# Binder swaps on a hemerythrin-like protein

The binder covers a surface made of helices and a proline-containing loop on a hemerythrin-like domain-containing protein from Oceanospirillales. It is a minibinder of 89 residues that faces the target with its second and third helices.

Target sequence: MANQLNPSVIPQVALDFMNEDHGEAVELVNQLLIAIESDSSTKVSELLKAFFEHNQEHFAREEEQMIRVNFPPYSCHKGEHERVLEEMKTVISEWEASEDRSALQSYLTDTVANWLVNHISTMDTVTAMFVRQHS

Starting binder: NRIERLYILFEILRKLIEEELEIELKKAPKIFRKFLKEEPDYFLDFLEDMIDYLEEEVEKGSEEVEELKEVLEEAIEKQIEVVEKKLKQ

Structure prediction before any mutation:
């Protein structure tokens, strides 16, 4: 499995549910990377929808906590979530139109992998600490 | 161009948080607002809101300001690493 994301590069944050959701996101990326090497475009499409839905649900759980504690940069953090979901929708549409495995692989290994590490180590780390302090 | 401006902004912000205390933090929102007009970015907006919050909490004498300052500094340092990598490309 030459292209697998290493779960240990994902920083742990102050809230357990976020760490669990981040781990599941990594698992779905790795399942996608395996499926891209297979003959089944149907499996890739199924996993992409599962990945989108997982992230949508995870973002909603974070945003619910941000609202509960009146997190000052809620709108900015939510805005980044919306940007990422829109980007993902575009990638899914492009996959369904072309089944370009190389483009999808690059999205997962470059865009998604870098965003996960960066977003979790920046916005999520600060958000989780703030939520914990105001629980 | 944009990457170089982001690098300079993050270094200024790191120095403001790291070296100077309450007086330098009061200046940070103005720096952010100037750069946000030219370089809109959700993380920069996020930083501005967190710095405004910390400034208010310091004025109130809040008990747990230091932990939030530390994680915010770590987040800024992470962004500096990202920008440095892009500049070397």
């Amino acid at each position: 499995m030459a292209n697998q994301l290493n779960p240990s590069v994902i920083p742990q944050v102050a809230l357990d549910f976020m760490n669990e959701d981040h781990g599941e996101a990594v698992e779905l990326v790795n399942q996608l990377l395996i499926a891209i090497e297979s003959d089944s475009s149907t499996k890739v499409s199924e996993l992409l929808k599962a990945f989108f839905e997982h992230n949508q649900e995870h973002f909603a759980r974070e945003e619910e906590q941000m609202i509960r504690v009146n997190f000052p940069p809620y709108s900015c953090h939510k805005g980044e979530h919306e940007r990422v979901l829109e980007e993902m929708k575009t990638v899914i549409s492009e996959w369904e139109a072309s089944e370009d495995r190389s483009a999808l692989q690059s999205y997962l290994t470059d865009t998604v992998a870098n965003w996960l590490v960066n977003h979790i180590s920046t916005m999520d780390t600060v958000t989780a600490m703030f939520v914990r302090q105001h629980s | 161009n944009r990457i170089e401006r982001l690098y300079i902004l993050f270094e200024i912000l790191r120095k403001l948080i790291e070296e100077e205390l309450e007086i330098e933090l009061k200046k940070a929102p103005k720096i952010f607002r100037k750069f946000l007009k030219e370089e809109p970015d959700y993380f920069l907006d996020f930083l501005e809101d967190m710095i405004d919050y910390l400034e208010e909490e310091v004025e109130k004498g809040s008990e747990e300001v230091e932990e939030l300052k530390e994680v915010l500094e770590e987040a800024i340092e992470k962004q500096i690493e990202v920008v440095e990598k892009k500049l070397k490309q």

Every structure here, and every gain, loss or tie, is computed rather than measured. Swaps are always in the binder, and each trial builds on the running best, initially the starting design.

## Trial 1

Problem: True or false: the D49N, L68Q, A75E variant binds less tightly than the running best.

Solution: True; predicted binding is far weaker. On helix 2, D49 touches target P73. On helix 3, L68 rests against target M129, F130 and Q133, and A75 against T122. No reliable pose emerges afterward. Polar replacements may suit these partly greasy sites poorly, so the start stays.

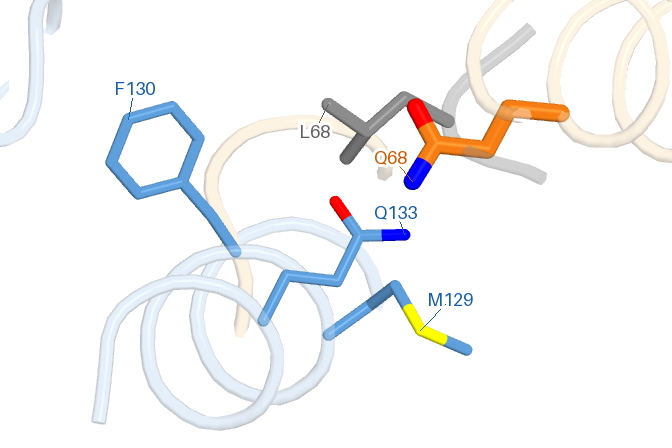
L68Q on the earlier pose near target M129, F130 and Q133, with the old side chain gray, the new orange and target residues blue. Only one of the repeated predictions is pictured each time, with dashes for its possible hydrogen bonds; the text follows the consensus of the predictions, so the two can differ.

## Trial 2

Problem: Only variants that improve binding are worth making. Does F46K, E67F, A75N qualify?

Solution: It doesn't; predicted binding is about flat. Helix 2's F46 nestles among target F71, P73, H77, M123 and V126, whereas lysine reaches only C76. On helix 3, F67 firms up a faint contact with target M129, and N75 hydrogen-bonds to target T125 and the S121 backbone. The binder shifts, and new contacts with target D110, N114 and N118 may offset its losses. The start stays.

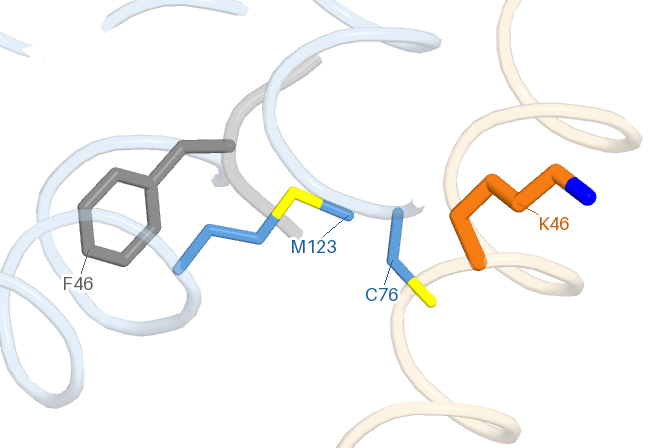
F46K near target C76 and M123, with the old binder overlaid on the new pose.

## Trial 3

Problem: Is there any binding benefit from F46I, L68F, A75S?

Solution: None; a large loss is predicted, with no dependable pose. Isoleucine may underfill F46's pocket, phenylalanine may crowd target M129 and F130, and serine adds polarity beside target T122. The swaps are dropped.

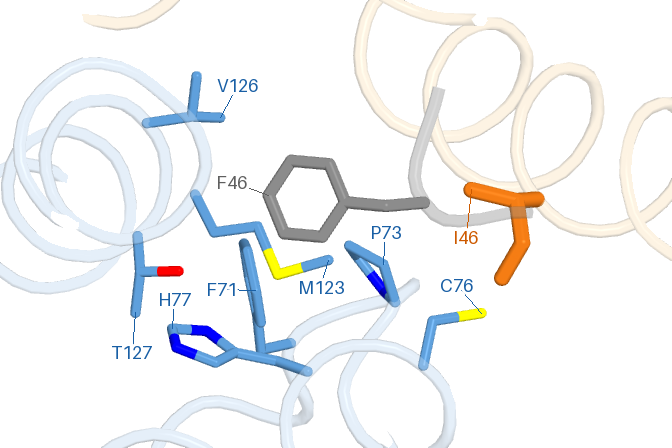
F46I on the earlier pose among target F71, P73, H77, M123 and V126.

## Trial 4

Problem: Is L72P with Q79M worth trying?

Solution: Probably not; predicted binding falls steeply. L72 only grazes target V126, but proline could disrupt helix 3. Further along that helix, methionine cannot reproduce Q79's hydrogen bond to target N118. The placement becomes uncertain, and the start stays.

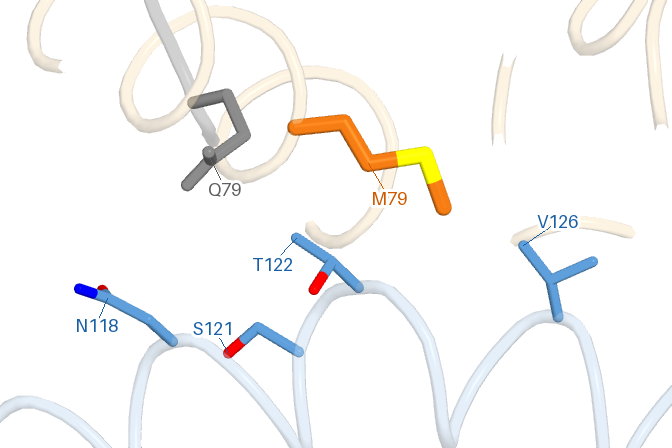
Q79M near target N118 and T122.

## Trial 5

Problem: Does binding go down with Y42F and M50I?

Solution: Yes, it is predicted to drop sharply. On helix 2, Y42 lies against target C76, G79 and E80, and M50 against F71, P73 and V126. Losing a hydroxyl or trading flexible methionine for a branched side chain could spoil the fit, but no trustworthy pose shows which. Neither is kept.

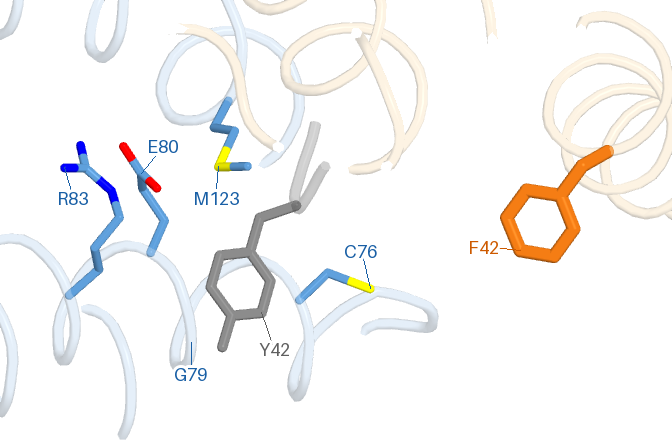
Y42F on the earlier pose near target C76, G79 and E80.

## Trial 6

Problem: Does Y42M with F46T weaken or strengthen the association?

Solution: It weakens it greatly in the prediction, leaving no settled pose. Both rings facing the target's C76–E80 stretch go, and little threonine probably leaves F46's pocket partly empty. The start stays.

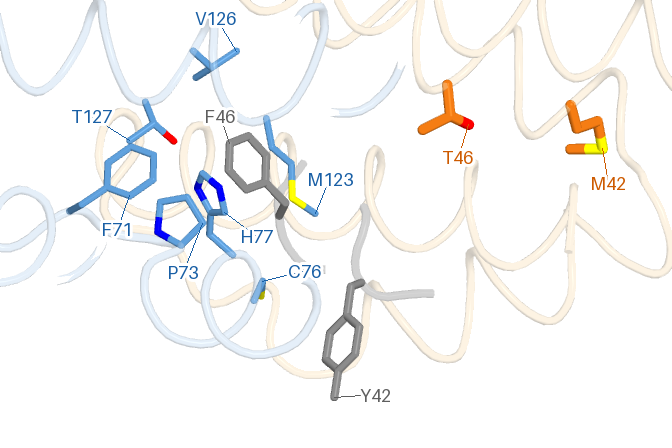
F46T and Y42M on the earlier pose near target F71, C76, H77 and M123.

## Trial 7

Problem: True or false: the F43L, Q79R variant binds less tightly than the running best.

Solution: True, by a wide predicted margin. Helix 2's F43 contacts target T122 and M123, while Q79 bonds to target N118. Leucine stays hydrophobic, but arginine brings length and charge that may not fit. No reliable pose results, and both are dropped.

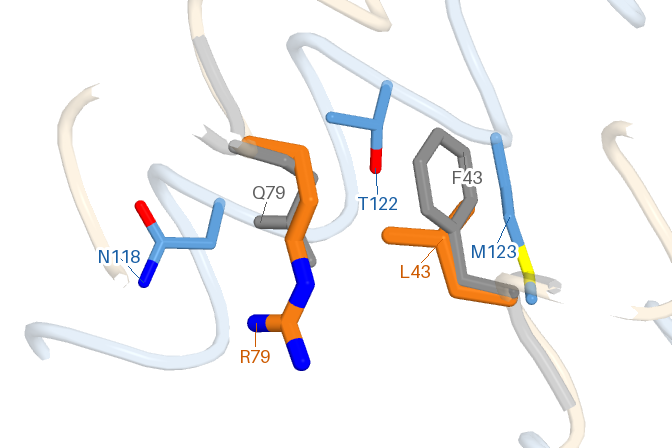
F43L and Q79R near target N118, T122 and M123.

## Trial 8

Problem: Does E39R, F43L, D49E qualify as an improvement?

Solution: It does; predicted binding goes up. L43 keeps target T122 and M123, E49 keeps target P73, and position 39 on helix 2 has no steady partner before or after. Contact with target C76 passes from binder D45 to F46. These small differences don't explain the gain, though leucine's acceptability here casts suspicion on Q79R in trial 7. This becomes the running best.

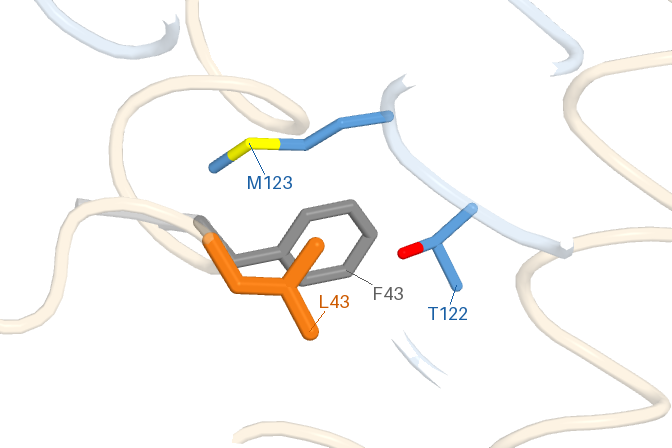
F43L beside target T122 and M123.

## Trial 9

Problem: Is there any binding benefit from Y42T, F46Q, V71F?

Solution: None; predicted binding is far worse, and the pose is unresolved. Two rings give way to polar groups, while helix 3's V71, seated against target T125, V126 and M129, grows much bulkier. Lost packing and crowding are both plausible. Trial 8's design stays.

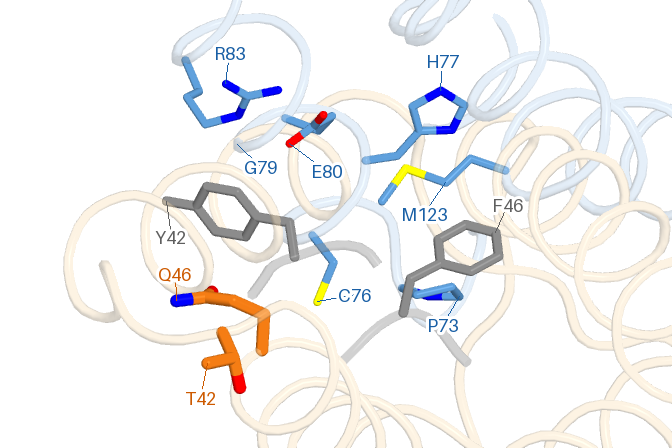
F46Q and Y42T on the earlier pose near target P73, C76, H77 and E80.

## Trial 10

Problem: Is F32L with Y53R worth trying?

Solution: Probably not; a large fall is predicted, without a credible pose. On helix 2, F32 has no steady target contact, but Y53 packs against target P72 and F130. Charged arginine may substitute poorly between those rings. Neither is kept.

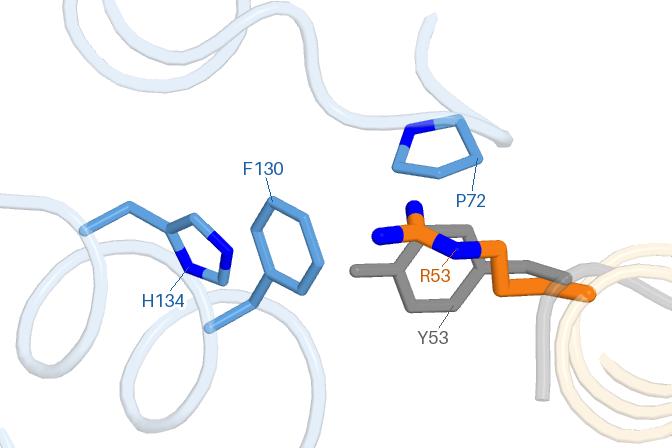
Y53R near target P72, F130 and H134.

## Trial 11

Problem: Does binding go down with F35I and E67M?

Solution: Yes, predicted binding drops steeply. E67 touches target M129 and forms a salt bridge with R132, which methionine cannot do. Helix 2's F35 lacks a steady target partner but might support the binder's fold. With no dependable pose, the cause stays open. Both are dropped.

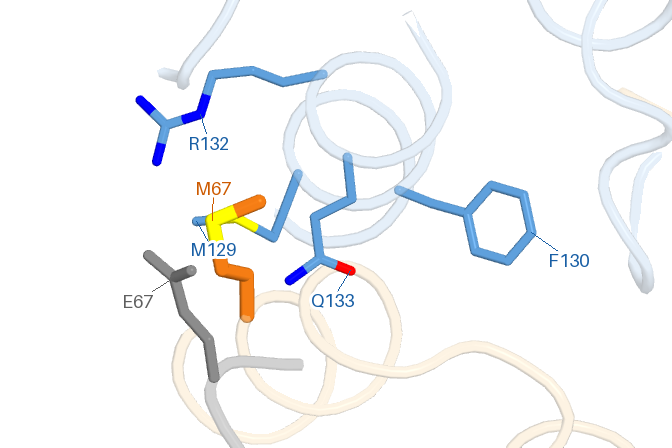
E67M on the earlier pose near target M129, R132 and Q133.

## Trial 12

Problem: Does F46Q with M50F weaken or strengthen the association?

Solution: It is predicted to weaken it greatly, and the placement is uncertain. Both residues contact target F71, P73 and V126, and a rigid ring at 50 apparently cannot replace the one lost at 46. Trial 8's design stays.

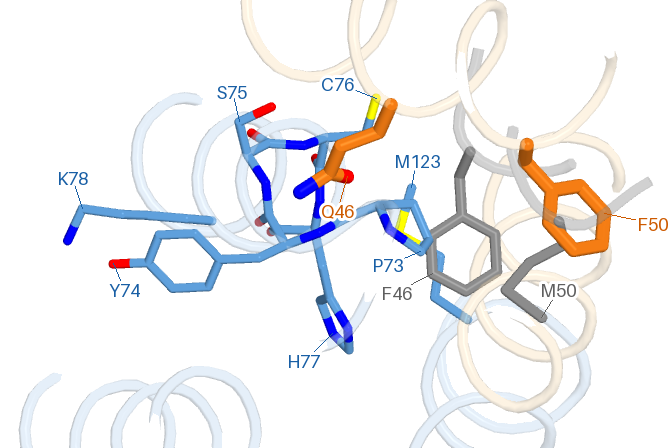
F46Q and M50F on the earlier pose near target P73, C76, H77 and M123.

## Trial 13

Problem: True or false: the F46H, V71F variant binds less tightly than the running best.

Solution: True; predicted binding is much weaker, with no settled pose. Histidine offers a more polar ring to a largely hydrophobic pocket, and F71 on the binder may again crowd target V126. Neither is kept.

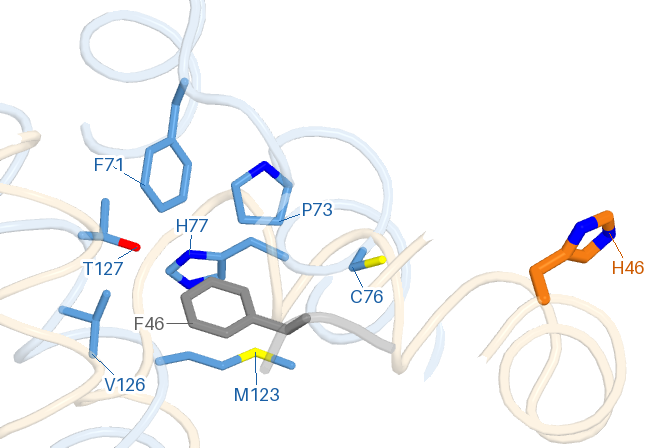
F46H on the earlier pose among target F71, P73, H77, M123 and V126.

## Trial 14

Problem: Does L43K with Q79A qualify as an improvement?

Solution: It doesn't; predicted binding falls far, and no reliable pose remains. Lysine brings charge to L43's site against target T122 and M123. Alanine truncates Q79, which now only brushes target N118 and T122. The charge seems the likelier culprit, but is not tested alone. Both are dropped.

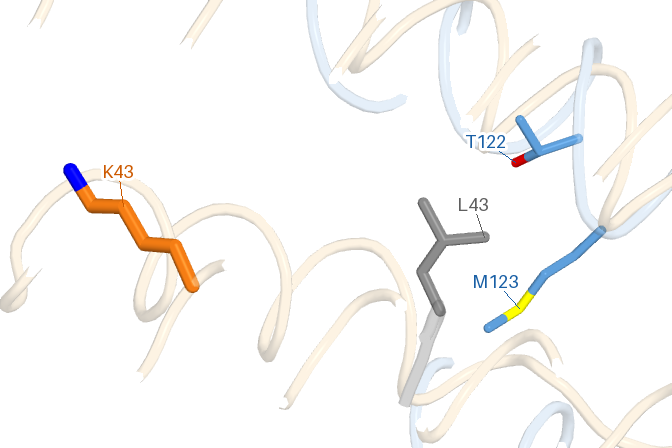
L43K on the earlier pose beside target T122 and M123.

## Trial 15

Problem: Is there any binding benefit from Y53T with L72Q?

Solution: None; the predicted loss is large and the pose unresolved. Threonine is probably too short to span target P72 and F130 as Y53 does. Glutamine replaces a leucine that scarcely meets the target but may steady the binder's core. Trial 8's design stays.

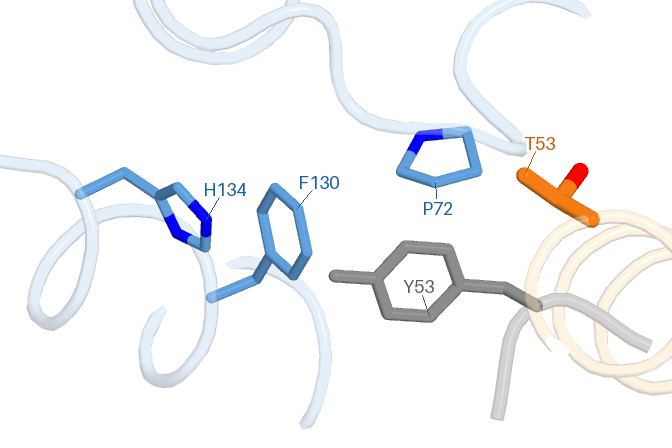
Y53T near target P72, F130 and H134.

## Trial 16

Problem: Is I31K with Y42N worth trying?

Solution: Probably, yes; a gain in binding is predicted. Y42 packs against target C76, G79 and E80. N42 gives up C76 but adds hydrogen bonds to E80 and the G79 backbone, suggesting that a short amide suits this polar spot. Position 31 on helix 2 has no steady partner either way. Binder L72 settles against target V126, and Q79 regains its bond to target N118. The pair is carried forward.

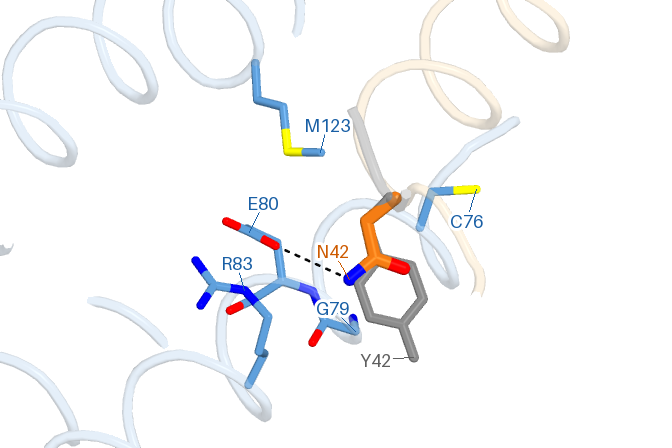
Y42N near target C76, G79 and E80.

## Trial 17

Problem: Does binding go down with R39K and P40A?

Solution: No, predicted binding goes up. Unlike R39, K39 packs against target R83. Position 40 has no steady target contact before or after, but removing proline may let helix 2 settle. Binder K31 gains a salt bridge with target E94, and F32 reaches target E87 and T90. These additions seem to outweigh losing Y53's hydrogen bond to target H134 and the packing of N42 on target G79 and L68 on target F130. Both swaps are kept.

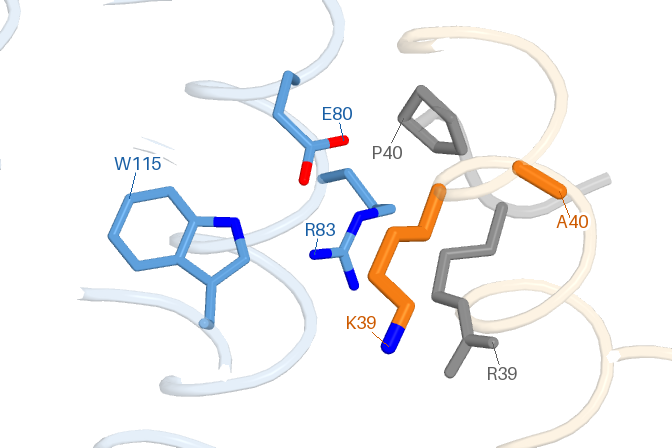
R39K and P40A near target E80, R83 and W115, with the old binder overlaid on the new pose.

## What this target wants

Trial 17 gives the best design, with a confidently modelled interface and predicted binding far above the start. It carries I31K, E39K, P40A, Y42N, F43L and D49E.

Final binder: NRIERLYILFEILRKLIEEELEIELKKAPKKFRKFLKEKADNLLDFLEEMIDYLEEEVEKGSEEVEELKEVLEEAIEKQIEVVEKKLKQ

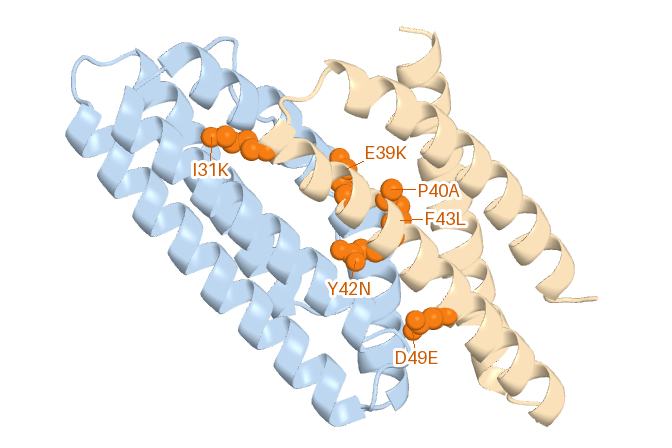
The final complex, with the target pale blue, the binder pale orange and side chains differing from the start as orange spheres.

The predictions favor a hydrophobic center: binder F46 and M50 against target F71, P73 and V126, L43 against M123, and Y53 against P72 and F130. On helix 3, compact V71 and A75 meet target V126 and T122, while L68 covers target M129.

Toward the edges, they favor matched polar groups: binder N42 at target G79 and E80, K31 at E94, E67 at Q133 and Q79 near N118. Binder F32, F35 and K39 extend the contact along the target's R83–E94 stretch.

They discourage proline at 40 or 72, bulk at 71, charge at 43 and loss of the ring at 53. Replacing F46 never improves predicted binding, though one lysine variant holds level in a shifted pose. Since every trial combines swaps, each single-position preference remains an inference.